Student: The target is an archaeal DUF2283 domain-containing protein: MKVEYDKEADAAYIYLKYPILDGEAKRTIQLNDNIVLDFDKDKKLIGVEILDASSVLNRKALLEVQSS

The starting antibody Fv, numbered sequentially along each chain, is: VH: EVQLLESGGGLVQPGGSLRLSCAASGFTFFDLLMSWVRQAPGKGLEWVSSILPEIGDTYYADSVKGRFTISRDNSKNTLYLQMNSLRAEDTAVYYCAREYREPTPGGKITTVWGQGTTVTVSS VL: QAVLTQPASLSASPGASASLTCTLRSGISVGGRRIYWYQQKPGSPPQYLLRYKAGSDKQQGSGVPSRFSGSKDASANAGILLISGLQSEDEADYYCMISQDNRWVFGGGTKLTVL

Tutor: Every structure and binding effect here is predicted by computation, not measured.

Student: The first trial swaps heavy-chain G106->F in CDR-H3. Is it a tighter or a looser binder?

Tutor: Far tighter, by prediction, and it becomes the parent sequence. Glycine only grazes target Y13 and E49. Phenylalanine rests against target E4, A11, A12 and Y13, and its backbone hydrogen-bonds to E49. The ring probably covers a surface that glycine leaves bare. Light-chain CDR-L2 also gains contacts with target D6, E8 and A9.

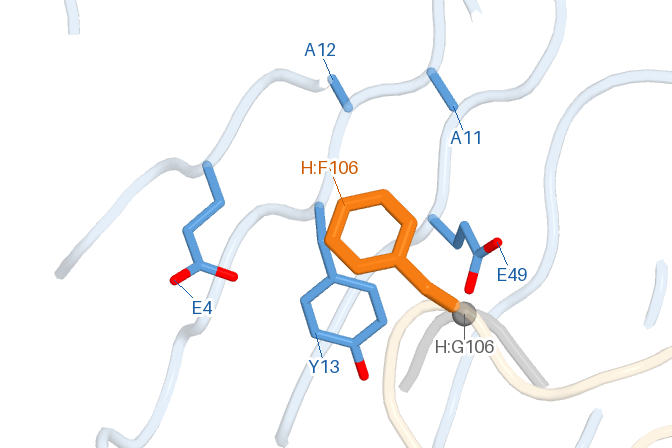
Heavy-chain G106->F, with the old residue in gray, the new in orange, and target E4, A11, A12, Y13 and E49 in blue. Here and below, any dashes link polar atoms that lie close in one sampled model; some don't hold up in repeat predictions, and the text doesn't count them.

Student: Is binding preserved, improved or reduced after heavy-chain E54->M in CDR-H2?

Tutor: It is predicted to be preserved, so the parent sequence stays. Glutamate forms a salt bridge with target R27 and touches I29, while methionine lies against both. Nonpolar contact may compensate for the lost charge pair, or that pair may contribute little.

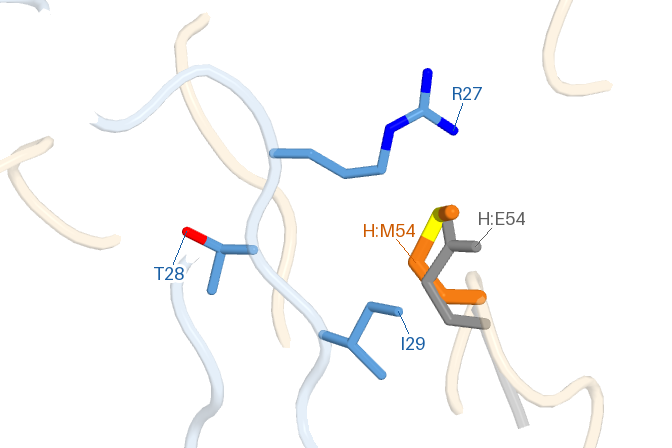
Heavy-chain E54->M beside target R27, T28 and I29.

Student: Does heavy-chain F106->L leave binding increased, decreased or unchanged?

Tutor: Predicted binding is greatly decreased, and phenylalanine stays. The variant cannot be placed reliably on the target, so its contacts are unknown. Leucine is hydrophobic too, which suggests that the patch around target A11 and Y13 needs the ring's size or flatness.

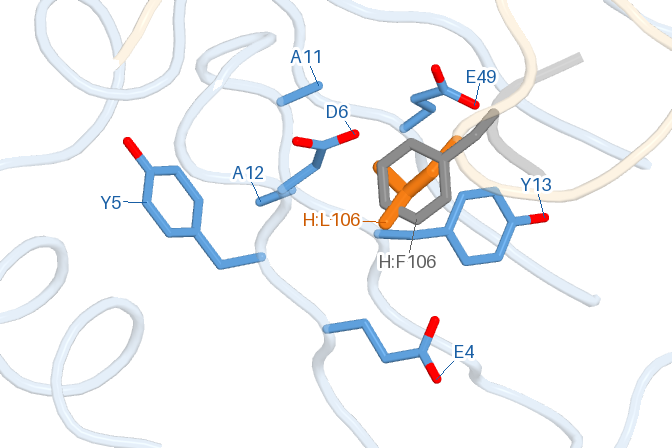
Heavy-chain F106->L near target E4, A11, A12, Y13 and E49.

Student: Would heavy-chain L33->M / light-chain R33->K, in CDR-H1 and CDR-L1, be a step backward?

Tutor: No, a predicted step forward, and both swaps are kept. Heavy-chain 33 retains its backbone hydrogen bond to target Q30, and light-chain 33 has no stable contact before or after. Elsewhere, light-chain K53 gains a hydrogen bond to the backbone of target L51, light-chain R34 loses touch with that residue, and contacts around target A9 shift. Neither swap can be credited alone.

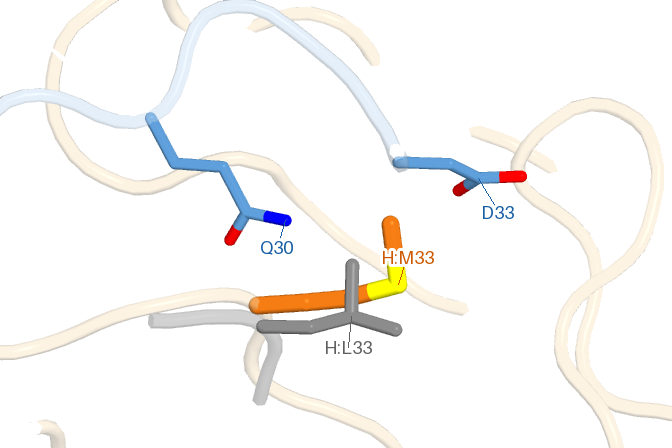
Heavy-chain L33->M with target Q30 and D33.

Student: Is light-chain Q100->Y, in CDR-L3, worse at binding than the parent sequence?

Tutor: No, it is predicted to be better, and it carries forward. Both residues only brush target D33. Heavy-chain I109 gains contact with target L51, while light-chain N102 loses contact with target N32, so the benefit may be indirect.

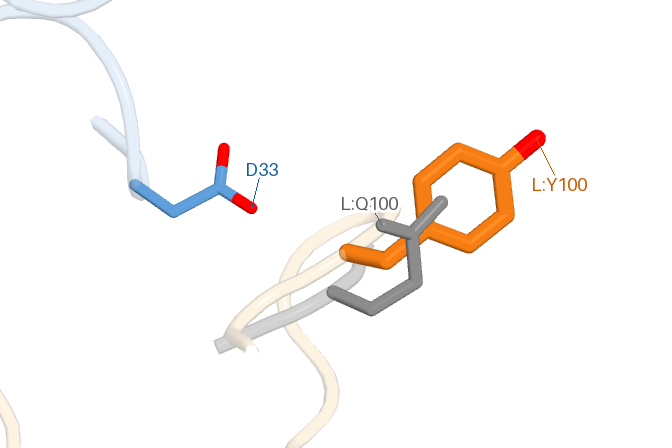
Light-chain Q100->Y beside target D33.

Student: Does heavy-chain T104->E, in CDR-H3, lose affinity?

Tutor: No, computed affinity is about the same, and the parent sequence keeps threonine. Threonine scarcely reaches target E49, and glutamate only skims D38 and E49. With so little contact, the added negative charge apparently matters little, even near two acidic residues.

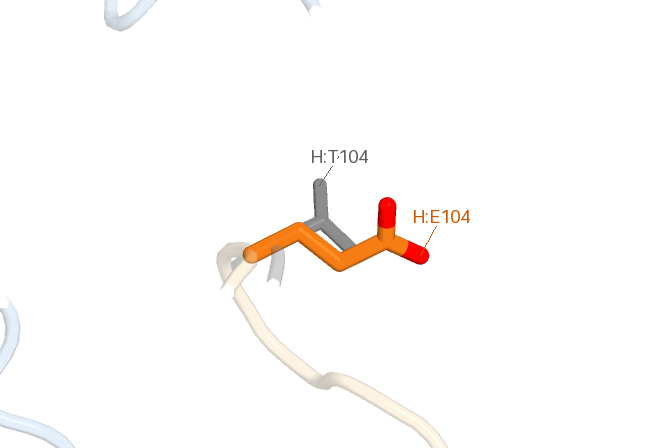
A close-up of heavy-chain T104->E.

Student: Relative to the parent sequence, is heavy-chain F106->G tighter or looser?

Tutor: Far looser in the prediction, so it is dropped. Reverting removes the ring that now lies across target E4, D6, A11, A12 and Y13, and no dependable binding arrangement emerges. The swaps adopted since apparently cannot make up for it.

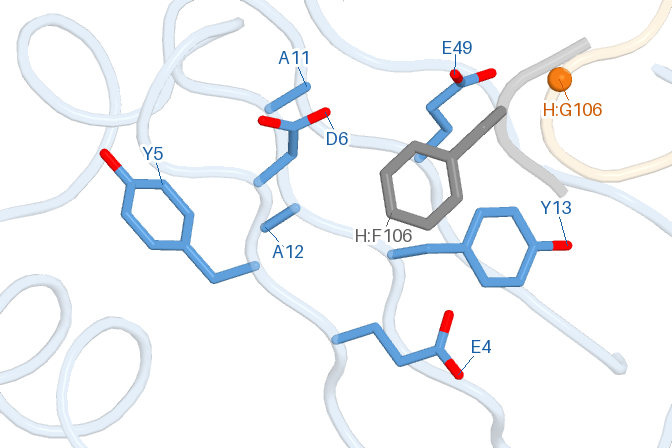
Heavy-chain F106->G near target E4, D6, A11, A12 and Y13.

Student: Following heavy-chain T111->I in CDR-H3, is binding preserved, improved or reduced?

Tutor: Improved, as modelled, and the swap joins the parent sequence. Neither residue makes a lasting contact with the target, so the contacts do not explain the gain. Isoleucine keeps threonine's branching but is more hydrophobic, and might help support the loop.

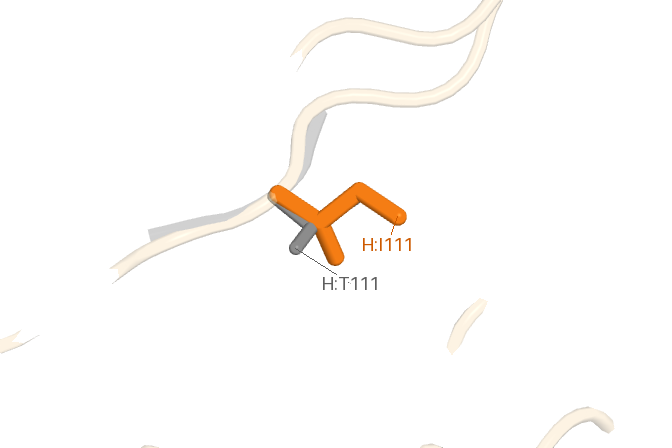
A close-up of heavy-chain T111->I.

Student: On this parent sequence, how would you classify heavy-chain F106->L: binding increased, decreased or unchanged?

Tutor: Sharply decreased again, by prediction, so phenylalanine remains. Its contacts with the target patch from E4 to Y13 give way to a complex too uncertain to interpret. The same result in two backgrounds strengthens the inference that hydrophobicity alone is insufficient here.

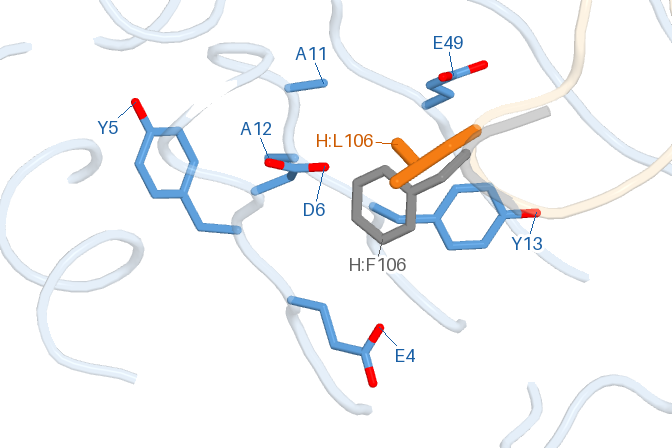
Heavy-chain F106->L with target E4, D6, A11, A12 and Y13.

Student: Would heavy-chain P103->W / light-chain S99->Y, in CDR-H3 and CDR-L3, set this binder back?

Tutor: Yes, predicted binding worsens greatly, and neither swap is kept. In the parent sequence, the proline grazes target A25 and the serine hydrogen-bonds to target D33. The variant has no trustworthy placement. Two bulky rings might crowd the interface or reshape the loops, but their effects cannot be separated.

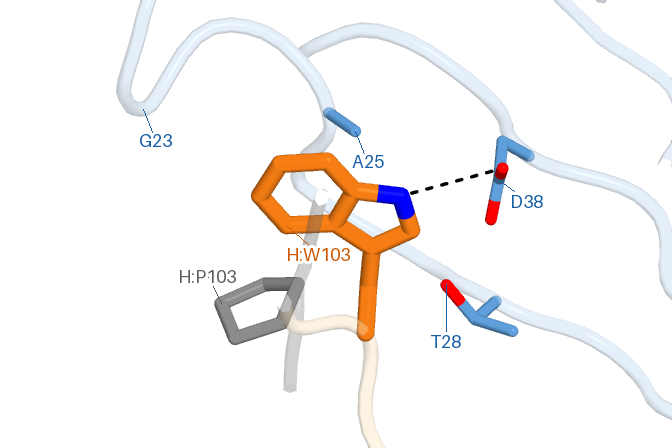
Heavy-chain P103->W near target G23, A25, T28 and D38.

Student: Is heavy-chain P103->M worse at binding than the parent sequence?

Tutor: Yes, it is predicted to be worse, so proline stays. Methionine actually touches more of the target, lying along A25, K26, R27 and T28, where proline hardly reaches A25. Proline's rigidity may do more for the loop than those added contacts can repay.

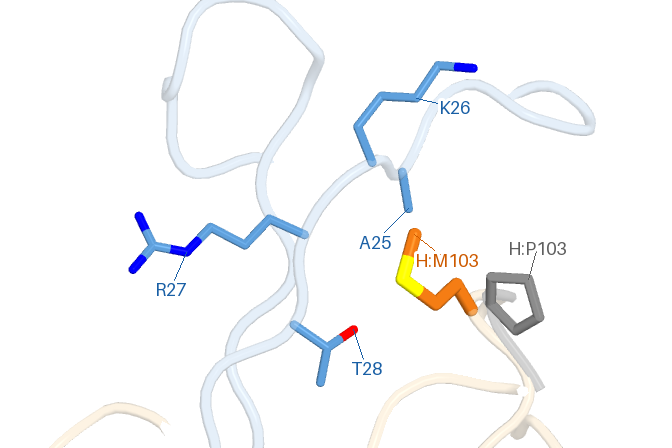
Heavy-chain P103->M beside target A25, K26, R27 and T28.

Student: Does the heavy-chain E54->S variant lose affinity?

Tutor: No, expected affinity is preserved, and the parent sequence is unchanged. Serine keeps the contact with target I29 but gives up the salt bridge to R27. Since methionine is tolerated too, that bridge seems dispensable, perhaps because water competes for the charges.

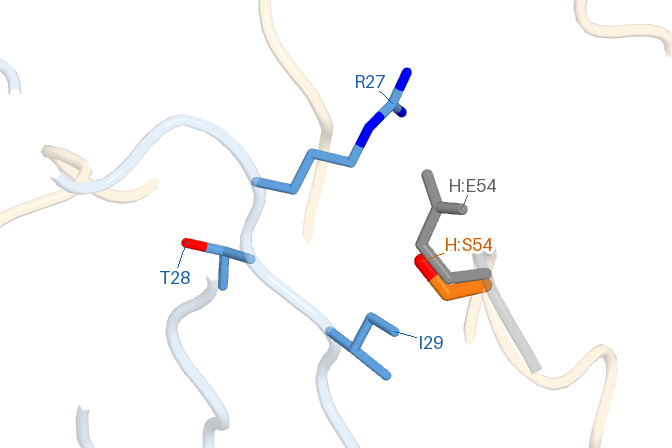
Heavy-chain E54->S with target R27, T28 and I29.

Student: Does heavy-chain F106->M make a tighter or a looser binder?

Tutor: A much looser one, by prediction, and it is set aside. Methionine only brushes target D6, losing phenylalanine's broad contact and the backbone hydrogen bond to target E49. A flexible chain seems a poor substitute for a flat, rigid ring.

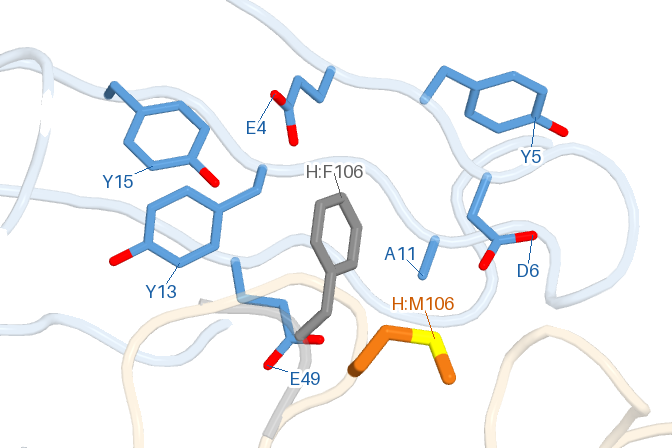
Heavy-chain F106->M near target E4, D6, A11, Y13 and E49.

Student: Is binding preserved, improved or reduced by heavy-chain R101->I in CDR-H3?

Tutor: Modelled binding is greatly reduced, so arginine stays. It forms salt bridges with target D38 and E49, hydrogen-bonds to T28 and leans on V36. Isoleucine, short and uncharged, only skims target Q30, V36 and E49. Heavy-chain F106 also loses its hydrogen bond to target E49, and new contacts from heavy-chain D31 and L52 do not compensate. This acidic patch appears to need a long, positive side chain.

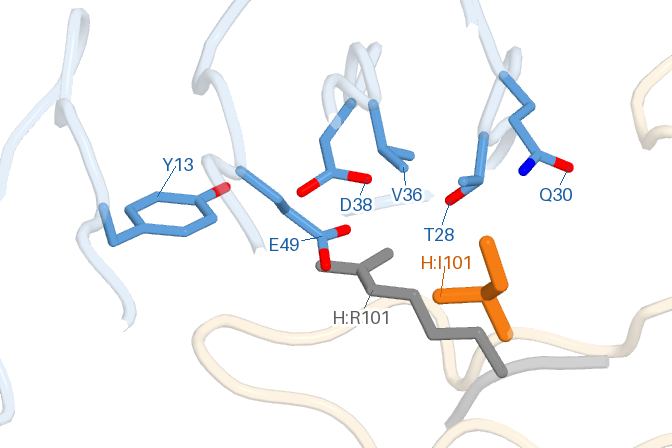
Heavy-chain R101->I among target T28, Q30, V36, D38 and E49.

Student: With light-chain N102->H in CDR-L3, is binding increased, decreased or unchanged?

Tutor: Greatly decreased in the prediction, and the swap is dropped. Asparagine hydrogen-bonds to the backbone of target D33, and its own backbone bonds to that residue too. Histidine hardly meets it. Light-chain D101 and K53 also lose hydrogen bonds to target D33 and L51, respectively. The larger ring probably disturbs a precise polar fit.

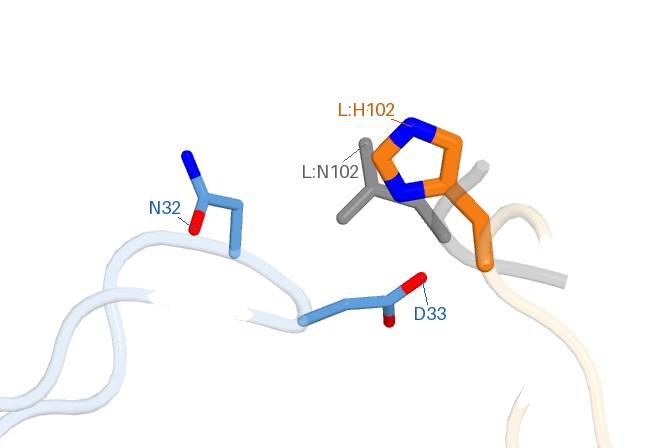
Light-chain N102->H beside target N32 and D33.

Student: Would heavy-chain P105->L, in CDR-H3, be a step backward?

Tutor: Yes, computed binding is far worse, so proline remains. It nestles against target Y13, Y15 and I20, whereas the leucine variant cannot be positioned with confidence. Proline may both fit those tyrosines and hold the neighboring heavy-chain F106 in place.

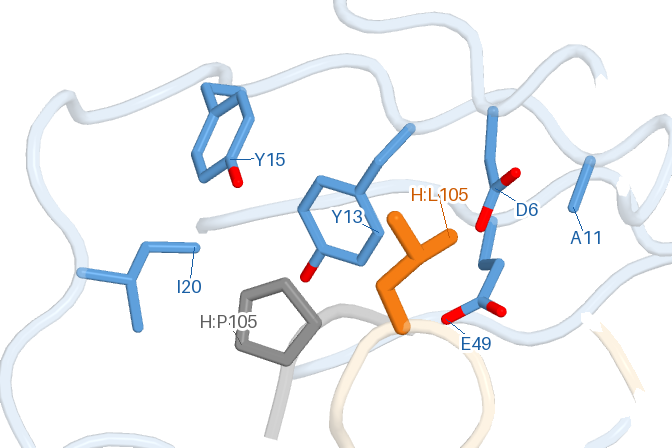
Heavy-chain P105->L, laid onto the parent sequence's pose, near target Y13, Y15 and I20.

Student: Does light-chain G32->M / K33->Y, in CDR-L1, lose affinity?

Tutor: Yes, a large loss is predicted, and neither swap is kept. In the current parent sequence, the glycine lightly touches target A9, D10, L51 and D52, and the lysine now forms a salt bridge with target D52. The variant gives no reliable complex. Crowding from methionine, loss of the positive charge, or both could be responsible.

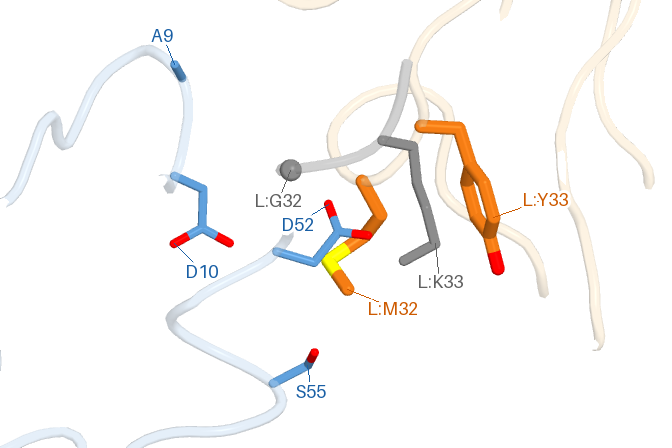
Light-chain G32->M / K33->Y near target A9, D10, D52 and S55.

Student: Which design comes out best overall?

Tutor: The one with heavy-chain L33->M / G106->F / T111->I and light-chain R33->K / Q100->Y. Its interface is modelled with confidence, and it is predicted to bind far better than the start: VH: EVQLLESGGGLVQPGGSLRLSCAASGFTFFDLMMSWVRQAPGKGLEWVSSILPEIGDTYYADSVKGRFTISRDNSKNTLYLQMNSLRAEDTAVYYCAREYREPTPFGKITIVWGQGTTVTVSS VL: QAVLTQPASLSASPGASASLTCTLRSGISVGGKRIYWYQQKPGSPPQYLLRYKAGSDKQQGSGVPSRFSGSKDASANAGILLISGLQSEDEADYYCMISYDNRWVFGGGTKLTVL

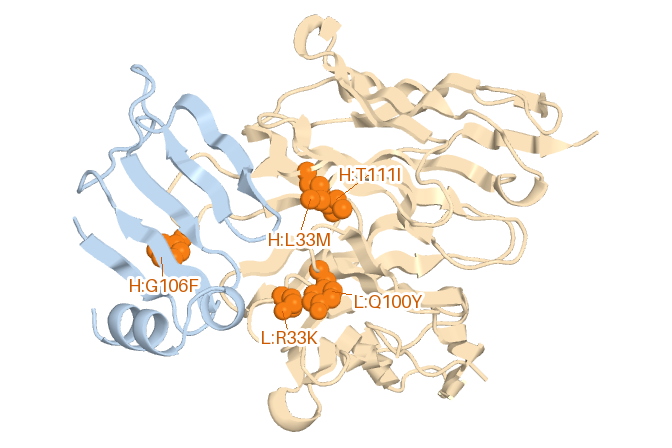
The final complex, with the target in pale blue, the binder in pale orange, and side chains that differ from the start as orange spheres.

Student: What does this target want from a binder?

Tutor: The predictions favor an interface centered on heavy-chain CDR-H3: an aromatic ring at 106 against target A11, A12 and Y13, proline at 105 against target Y13, Y15 and I20, and arginine at 101 paired with target D38 and E49. They also favor a compact, polar asparagine at light-chain 102, hydrogen-bonded to target D33.

Heavy-chain I111, light-chain Y100 and the pairing of heavy-chain M33 with light-chain K33 are favored for less clear reasons. Heavy-chain 54 and 104 tolerate the swaps tried, without benefit.

The predictions argue against glycine, leucine or methionine at heavy-chain 106, against trading heavy-chain P103 or P105 for larger residues, and against giving up the polar contacts of heavy-chain R101 or light-chain N102. Bulky swaps at light-chain 32, 33 and 99 also look risky, though each appears only alongside another swap.